# Mutating a nanobody against C3NG28

The target was UniProt protein C3NG28, or a domain of it: MLIIIRPSGEIALKSPRSRRNFEHTLANNIRSVIKEGKIWRSQGVLFLEVNDNNKNIEELSKVFGIASFSPVMSIKSYNNNLEDIINKAKEVFAEIVKGKIFSVRAKRIGSHNFTSLDVQRKVGEALYPFSRGVNLENPEVEVFIEIRNDVAYFYYKIIKGPRGLPVGVAGKTVVLFSGGIDSPVATWMMMKRGSIPVILNFNLGGSVHRKFVLEELSVLRKWSGGHKLKLFIVNGTDVLIKLSQIEKRNRVVMLKRVMYKVAERLCDKANAKSITTGESLSQVSSQTMTNLYVTEYGIKYPIFRPLIGFDKEEIVELARKIGTYEYSIKLPEYCAISTKARTSVELDEVLKDEENLNIDYEKVLENSEVIEI

The starting nanobody, numbered sequentially, was: EVQLVESGGGLVQPGGSLRLSCAASGFTFSSNYMSWVRQAPGKGLEWIGRIYTSGSTSYNPSLKSLVTISRDNSKNTLYLQMNSLRAEDTATYYCAREGRYLSDAFDIWGQGTTVTVSS

Structure prediction before any mutation:
Amino acid sequence: MLIIIRPSGEIALKSPRSRRNFEHTLANNIRSVIKEGKIWRSQGVLFLEVNDNNKNIEELSKVFGIASFSPVMSIKSYNNNLEDIINKAKEVFAEIVKGKIFSVRAKRIGSHNFTSLDVQRKVGEALYPFSRGVNLENPEVEVFIEIRNDVAYFYYKIIKGPRGLPVGVAGKTVVLFSGGIDSPVATWMMMKRGSIPVILNFNLGGSVHRKFVLEELSVLRKWSGGHKLKLFIVNGTDVLIKLSQIEKRNRVVMLKRVMYKVAERLCDKANAKSITTGESLSQVSSQTMTNLYVTEYGIKYPIFRPLIGFDKEEIVELARKIGTYEYSIKLPEYCAISTKARTSVELDEVLKDEENLNIDYEKVLENSEVIEI
Amino acid sequence: EVQLVESGGGLVQPGGSLRLSCAASGFTFSSNYMSWVRQAPGKGLEWIGRIYTSGSTSYNPSLKSLVTISRDNSKNTLYLQMNSLRAEDTATYYCAREGRYLSDAFDIWGQGTTVTVSS
């Protein structure tokens, strides 16, 4: 089975060198996801030839960088004979249009003795006797002919991909992954921009927390373009013991600062250039403008918050689409950071408490469990 | 008033066993995660383990073969069983209630009970 894969339009807008690199990365990701097959580039699309169609179709729908794809039939050497295109269209589409109102769409790449409109008209005329009629605005079935130089491709399915950029083109980001609803969505959004997530999890819910985090990552692994997901599980209990020594009002921001500072060490270790969180502005009192400022103060790497402008219902909608929601809602209550902080923290107090706690962030990271998914 | 009171500490020989108790009052014991934490002389606090509301447990990996945490919700009592004790297990042992959220950390602590392991 032959499949035309159409890269995201954003890739087509890149400079020629960047476009080639992005298309090459996309092809490599597709090869990593597809067990068997041949893949090649041709004039702004990718072609994939495979023996198994159902699993491969499903996997392609989750490869970032794909705008759409279509299983196709094809003929070679049509350029001197529009009649060959018409005859093949009848063979492929006669049963598809039988008893239905249809339309024909055609497009061309290259130099030809006919127009796309000529193809549409002639093929429409040839298919009309099998059909119940033509309607260009609201057909029951739409058939497509794509002519690329001396090859014509015939299809009637266009399957949507996730768009975005191929995972791998934008480097690595360390994701603070609590496993609640928001952090899996933030991870997905960073992959959609071509970033490889390195997952950092502070686990305090024991085996139940670990179980659902692993299930969420198994779901996200389906979207990673064949890249394995590396998970660092930190036992946060020693950090919580130290947090018990400071004023309660400062503990939320301090815990997040500890997470950010451990994430800095992981950025160094993994050669990542950013930290990603699932935080959105004002969703909870710990995420006010002031508290977010104090939380990131003095952190060496940029903090990316892809959900900063998202409403909670929008995040839930994405979580359901991605497939992580059902696992996120099963996490124990003890895995959540408090939502009840109402008072803005003071930067100088937080920095003083931080100095006094004297946490060895490198050691916290070194004591982590590492899992590849 | 919310209280946690540890008991059962004392002097024990190397290789011996000891069971510590923690009596809880002033809150719904069965609805809270509970932990044991210890502090050896001149050292920092070391987490021993947690018992969940389900009765399941999670342990410090370095101690998991040496300790067992249990709870009796009908008596509002938390237990720590320690076996094969060594001199390095000499410490003050604390019972602690975990807050509802990560950021609450350990919100109630007992006064501690001292365990000395020596010949």

Every structure and mutation effect here was inferred from computational predictions, and none was measured.

## Phe29Val + Arg100Lys + Leu102Phe

We began with Phe29Val + Arg100Lys + Leu102Phe, and predicted binding stayed equally poor. The nanobody could not be placed reliably with or without these CDR1 and CDR3 mutations, leaving no contacts to compare. The starting design remained the current lead.

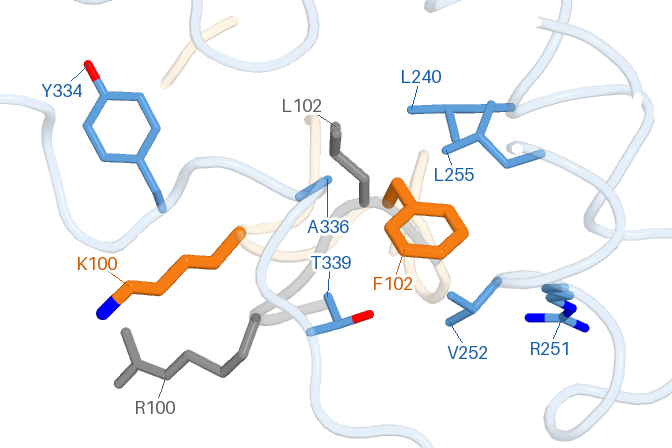
Leu102Phe and Arg100Lys, with old side chains gray, new ones orange, and target residues including Arg251 and Tyr334 blue. The close-ups each come from a single predicted structure, whose polar contacts are dashed; the discussion ignores those that don't recur across predictions.

## Ser31Arg + Ser56Asp + Ser58Asp + Glu98Trp

Against the current lead, Ser31Arg + Ser56Asp + Ser58Asp + Glu98Trp was predicted to make a far better binder, and it was carried forward. A defined pose emerged: Trp98 in CDR3 rested on target Thr237 and Leu240, and Asp58 in CDR2 on target Gly206. Binder Arg31 and Asp56 found no stable partner.

An aromatic ring plausibly suited that partly hydrophobic helix better than a carboxylate, though this candidate did not isolate the effect.

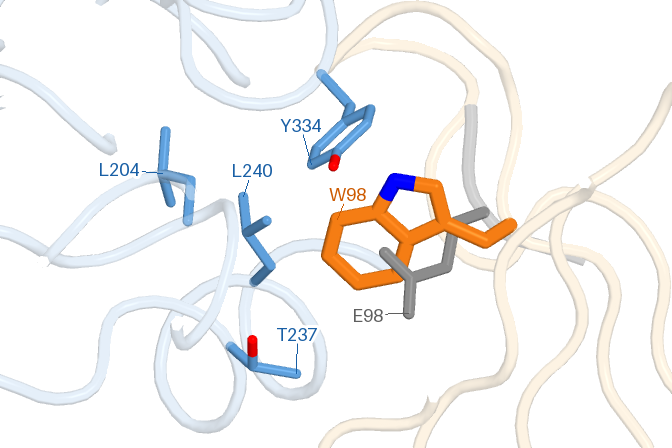
Glu98Trp with target Leu204, Thr237, Leu240 and Tyr334.

## Asn32Tyr + Trp98Tyr + Ser103Asp

With Asn32Tyr + Trp98Tyr + Ser103Asp, modelled engagement remained about steady, and the lead stood. In CDR3, the smaller Tyr98 only grazed the target. Asp103 traded serine's hydrogen bond to target Thr339 for bonds to the backbone of Lys340 and Ala341, perhaps offsetting the lost packing. Tyr32 in CDR1 made no lasting contact.

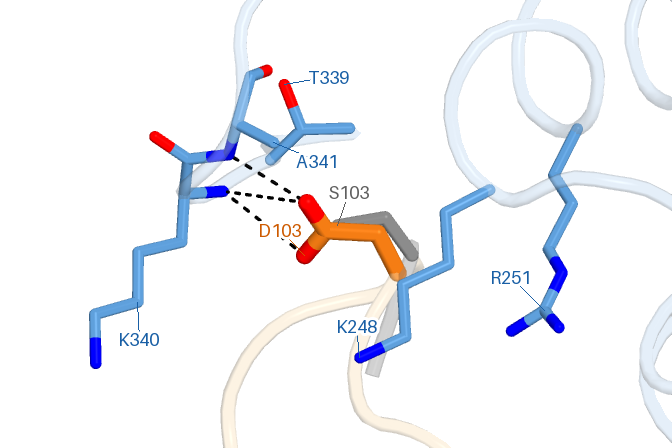
Ser103Asp with target Lys248, Arg251, Thr339, Lys340 and Ala341.

## Asn32Tyr + Asp56Thr + Ala105Met

The next change was Asn32Tyr + Asp56Thr + Ala105Met, and the predicted hold was slightly looser, so it was dropped. Met105 in CDR3 packed against target Leu240, which alanine had merely brushed, but neighbouring binder Phe106 lost its packing on target Thr237 and Leu240. Methionine may have competed for that surface. Binder positions 32 and 56 still lacked steady contacts.

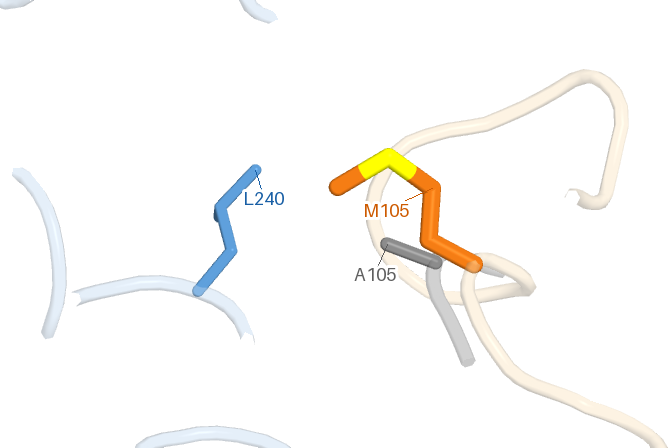
Ala105Met with target Leu240.

## Asp58Ser + Trp98Met + Asp104Glu

Here we examined Asp58Ser + Trp98Met + Asp104Glu. Predicted binding was diminished, and the lead stayed. In CDR3, Met98 only skimmed target Leu240, and Glu104 lost aspartate's salt bridge to target Lys248 despite carrying the same charge. Gains in CDR2, including a hydrogen bond from Ser58 to target Asn235, apparently did not compensate.

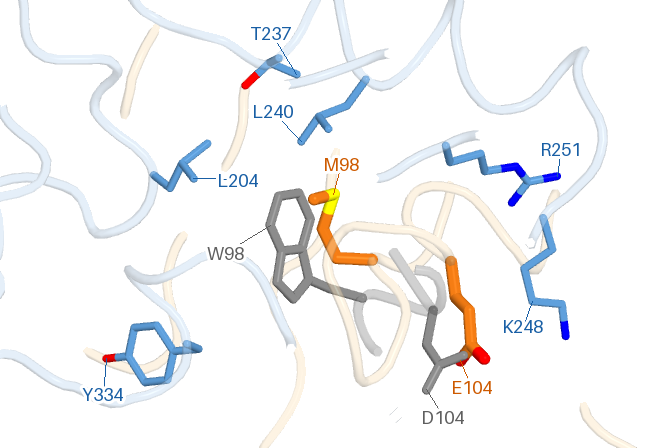
Trp98Met and Asp104Glu with target residues including Thr237, Leu240 and Lys248.

## Asn32Tyr + Ala105Leu

Against the current lead, Asn32Tyr + Ala105Leu was predicted to leave binding essentially unchanged, and it was not kept. Binder Leu105 reached further than alanine, settling against target Leu240 and Ser244, while binder Tyr32 stayed unengaged. The pose shifted: CDR2 gained contacts along target Gly205 to Ser207, but framework Val37 and Leu45 left target Ile241. The gains and losses may have cancelled.

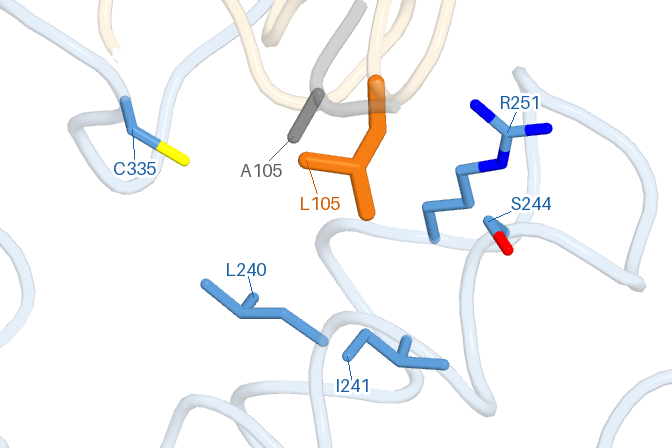
Ala105Leu with target residues including Leu240, Ile241 and Ser244.

## Asn32Tyr + Asp58Tyr + Asn60Asp + Ala105Leu + Ile108Ser

With Asn32Tyr + Asp58Tyr + Asn60Asp + Ala105Leu + Ile108Ser, modelled engagement intensified greatly, and this candidate became the current lead. In a shifted pose, binder position 58 left target Gly206, its new ring lying against Asn235, Thr237 and Asp238, with a hydrogen bond to Asp238. Binder Leu105 covered target Leu240 and Ile241, and binder Tyr32 brushed target Tyr334. Framework Asp60 and CDR3 Ser108 had no consistent partners.

Since Asn32Tyr + Ala105Leu had been neutral, the other mutations seemed necessary. Tyrosine should suit an acidic neighbour better than aspartate, but its contribution was not isolated.

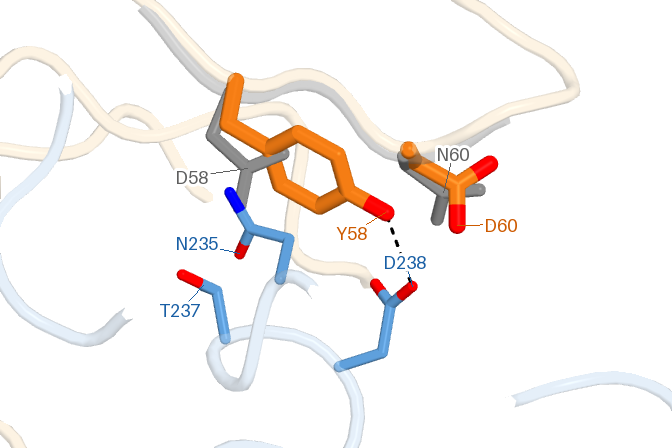
Asp58Tyr and Asn60Asp with target Asn235, Thr237 and Asp238, the old binder overlaid on the new pose.

## Leu102Ile

The change was Leu102Ile, and the predicted hold was neither clearly tighter nor looser, so leucine stayed. This CDR3 residue swapped packing on target Arg251 and Val252 for Leu240 and Ile337, and lost its backbone bond to Arg251. It kept contact with target Leu255 and its backbone pairing with Ser338. The hydrophobic patch seemed to accept either isomer.

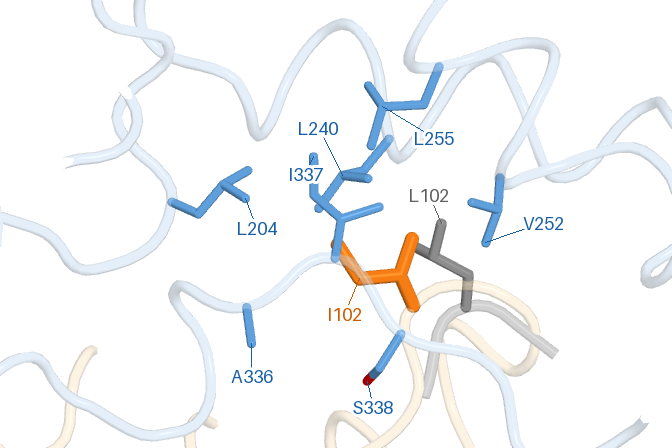
Leu102Ile with target residues including Leu240, Leu255, Ile337 and Ser338.

## Tyr58His + Gly99Ser

Next we examined Tyr58His + Gly99Ser. Predicted binding was sharply diminished, and the pair was discarded. In the lead, Tyr58 had bonded to target Asp238, and Gly99 in CDR3 had lightly touched target Tyr334. Now no reliable pose remained, so contacts could not tell us which mutation was responsible.

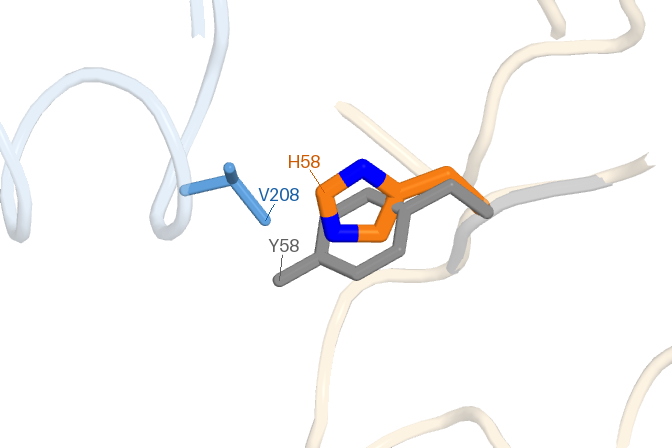
Tyr58His with target Val208, the old binder overlaid on the new pose.

## Tyr101Ser + Ser103Trp

Against the current lead, Tyr101Ser + Ser103Trp was predicted to make a far poorer binder, and it was set aside. Binder Tyr101 had lain along target Ser338 to Lys340, while binder Ser103 hydrogen-bonded to that same loop. The candidate had no dependable placement. Removing one ring, crowding in another, or both may have unsettled CDR3.

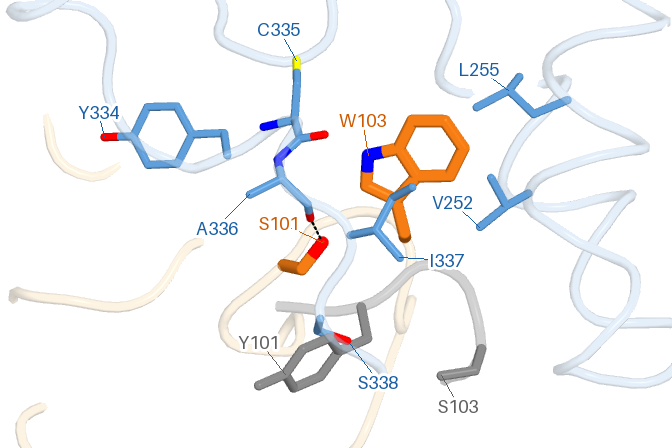
Ser103Trp and Tyr101Ser with target residues including Val252, Tyr334 and Ser338, the old binder overlaid on the new pose.

## Tyr58His + Gly99Ser + Ser103Glu

With Tyr58His + Gly99Ser + Ser103Glu, modelled engagement faded sharply, and the lead held. The mutated residues largely kept their contacts, so those did not explain the drop. Elsewhere, binder Asp104 gained a salt bridge to target Lys340, but binder Tyr33, Arg50 and Trp98 lost interactions with target Tyr334, Thr237 and Leu240, respectively.

Both candidates carrying Tyr58His + Gly99Ser had fared badly. Perhaps the fit depended on tyrosine's larger ring or glycine's backbone freedom.

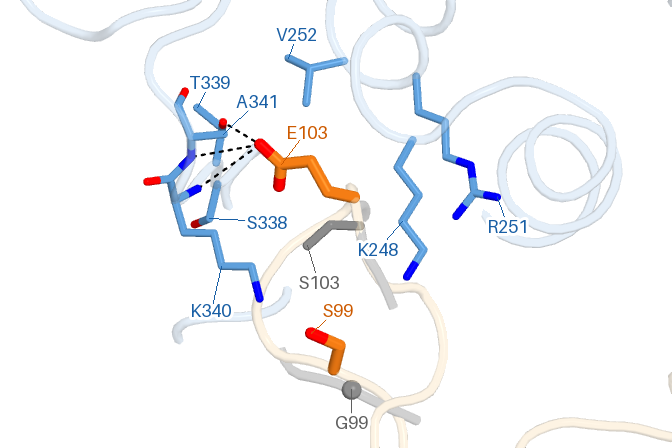
Ser103Glu and Gly99Ser with target residues including Lys248, Arg251 and Lys340.

## Ser54Val + Ser103Glu

The change was Ser54Val + Ser103Glu, and the predicted hold was slightly tighter, making this the current lead. In CDR2, Val54 exchanged serine's hydrogen bond to target Ser207 for hydrophobic contact with Val208. Binder Glu103 lost the hydrogen bond to target Thr339 but added one to the Ala341 backbone, and binder Asp104 gained a salt bridge to target Lys340.

An acid plausibly suited these basic surroundings, although either mutation could have supplied the small gain.

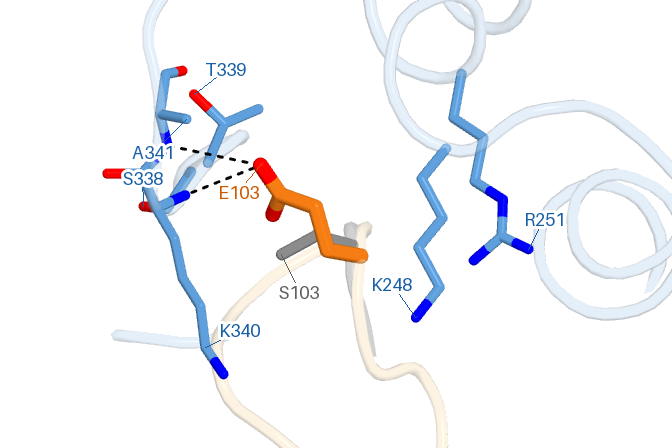
Ser103Glu with target residues including Lys248, Arg251, Lys340 and Ala341.

## Arg31Tyr + Asp56Thr + Phe106Met

We then examined Arg31Tyr + Asp56Thr + Phe106Met. Predicted binding was greatly diminished, and the lead was retained. Binder Asp56 had by now been hydrogen-bonding to target Ser207, binder Phe106 resting on target Ile241, and binder Arg31 grazing target Tyr334. Disturbing those bonds or that packing might explain the loss, but the candidate gave no trustworthy pose to check.

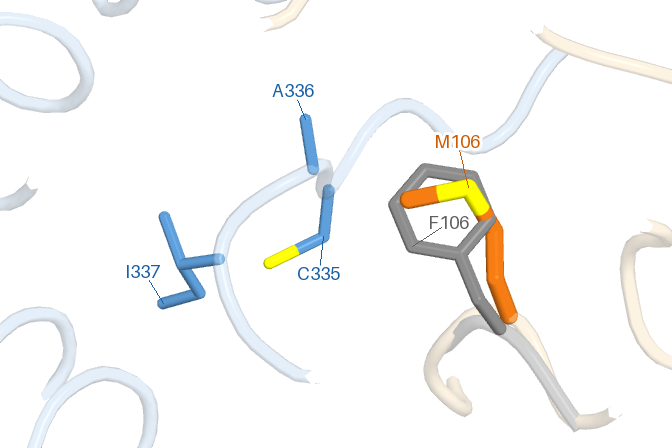
Phe106Met with target Cys335, Ala336 and Ile337, the old binder overlaid on the new pose.

## Trp98Leu

Against the current lead, Trp98Leu was predicted to leave a far poorer binder, so tryptophan stayed. It had spanned target Thr237, Leu240, Ile241 and Tyr334, with a backbone hydrogen bond to Tyr334. With leucine, the nanobody could no longer be placed reliably. Because this mutation came alone, we could infer that a smaller, aliphatic group was not enough here.

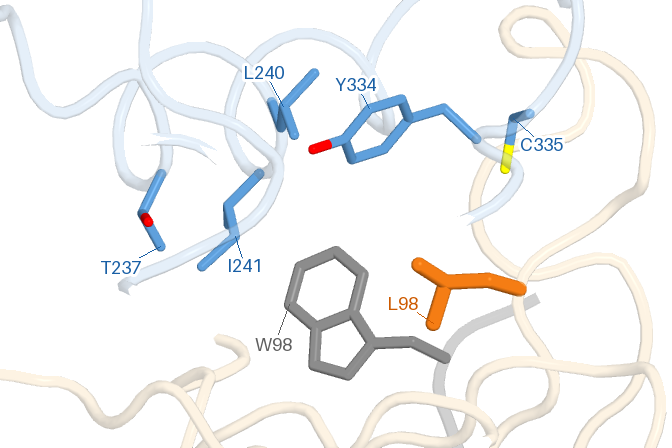
Trp98Leu with target Thr237, Leu240, Ile241, Tyr334 and Cys335.

## The resulting design and the target's preferences

The best design overall came from the Ser54Val + Ser103Glu candidate and was predicted to bind far better than the start, with a confidently modelled interface. It carried Ser31Arg + Asn32Tyr + Ser54Val + Ser56Asp + Ser58Tyr + Asn60Asp + Glu98Trp + Ser103Glu + Ala105Leu + Ile108Ser.

Its sequence was: EVQLVESGGGLVQPGGSLRLSCAASGFTFSRYYMSWVRQAPGKGLEWIGRIYTVGDTYYDPSLKSLVTISRDNSKNTLYLQMNSLRAEDTATYYCARWGRYLEDLFDSWGQGTTVTVSS

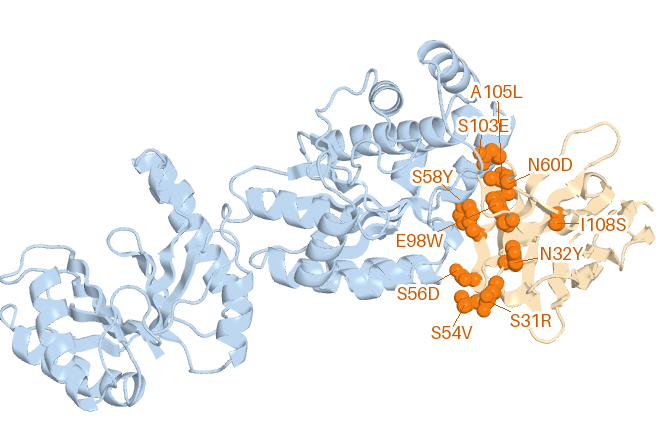
The whole final complex, with the target pale blue, the binder pale orange and side chains differing from the start as orange spheres.

So what did this target want? The predictions favored hydrophobic cover for the target helix around Leu240 and Ile241, supplied by binder Trp98, Leu105 and Phe106 with framework Trp47. Elsewhere in CDR3, they favored a design with aromatic Tyr101, leucine or isoleucine at 102, and acids at 103 and 104 facing target Lys248 and Lys340, while binder Arg100 paired with target Glu333. In CDR2, the favored arrangement set Tyr52 and Tyr58 against target Asn235 and Thr237, polar Asp56 against target Ser207, and nonpolar Val54 against target Val208.

The clearest thing to avoid was leucine at binder position 98. Methionine there was also part of a poorer candidate, whereas tyrosine was tolerated in combination, suggesting a need for an aromatic ring. The predictions also strongly disfavored Tyr58His + Gly99Ser, Tyr101Ser + Ser103Trp and Arg31Tyr + Asp56Thr + Phe106Met, each judged only as a group.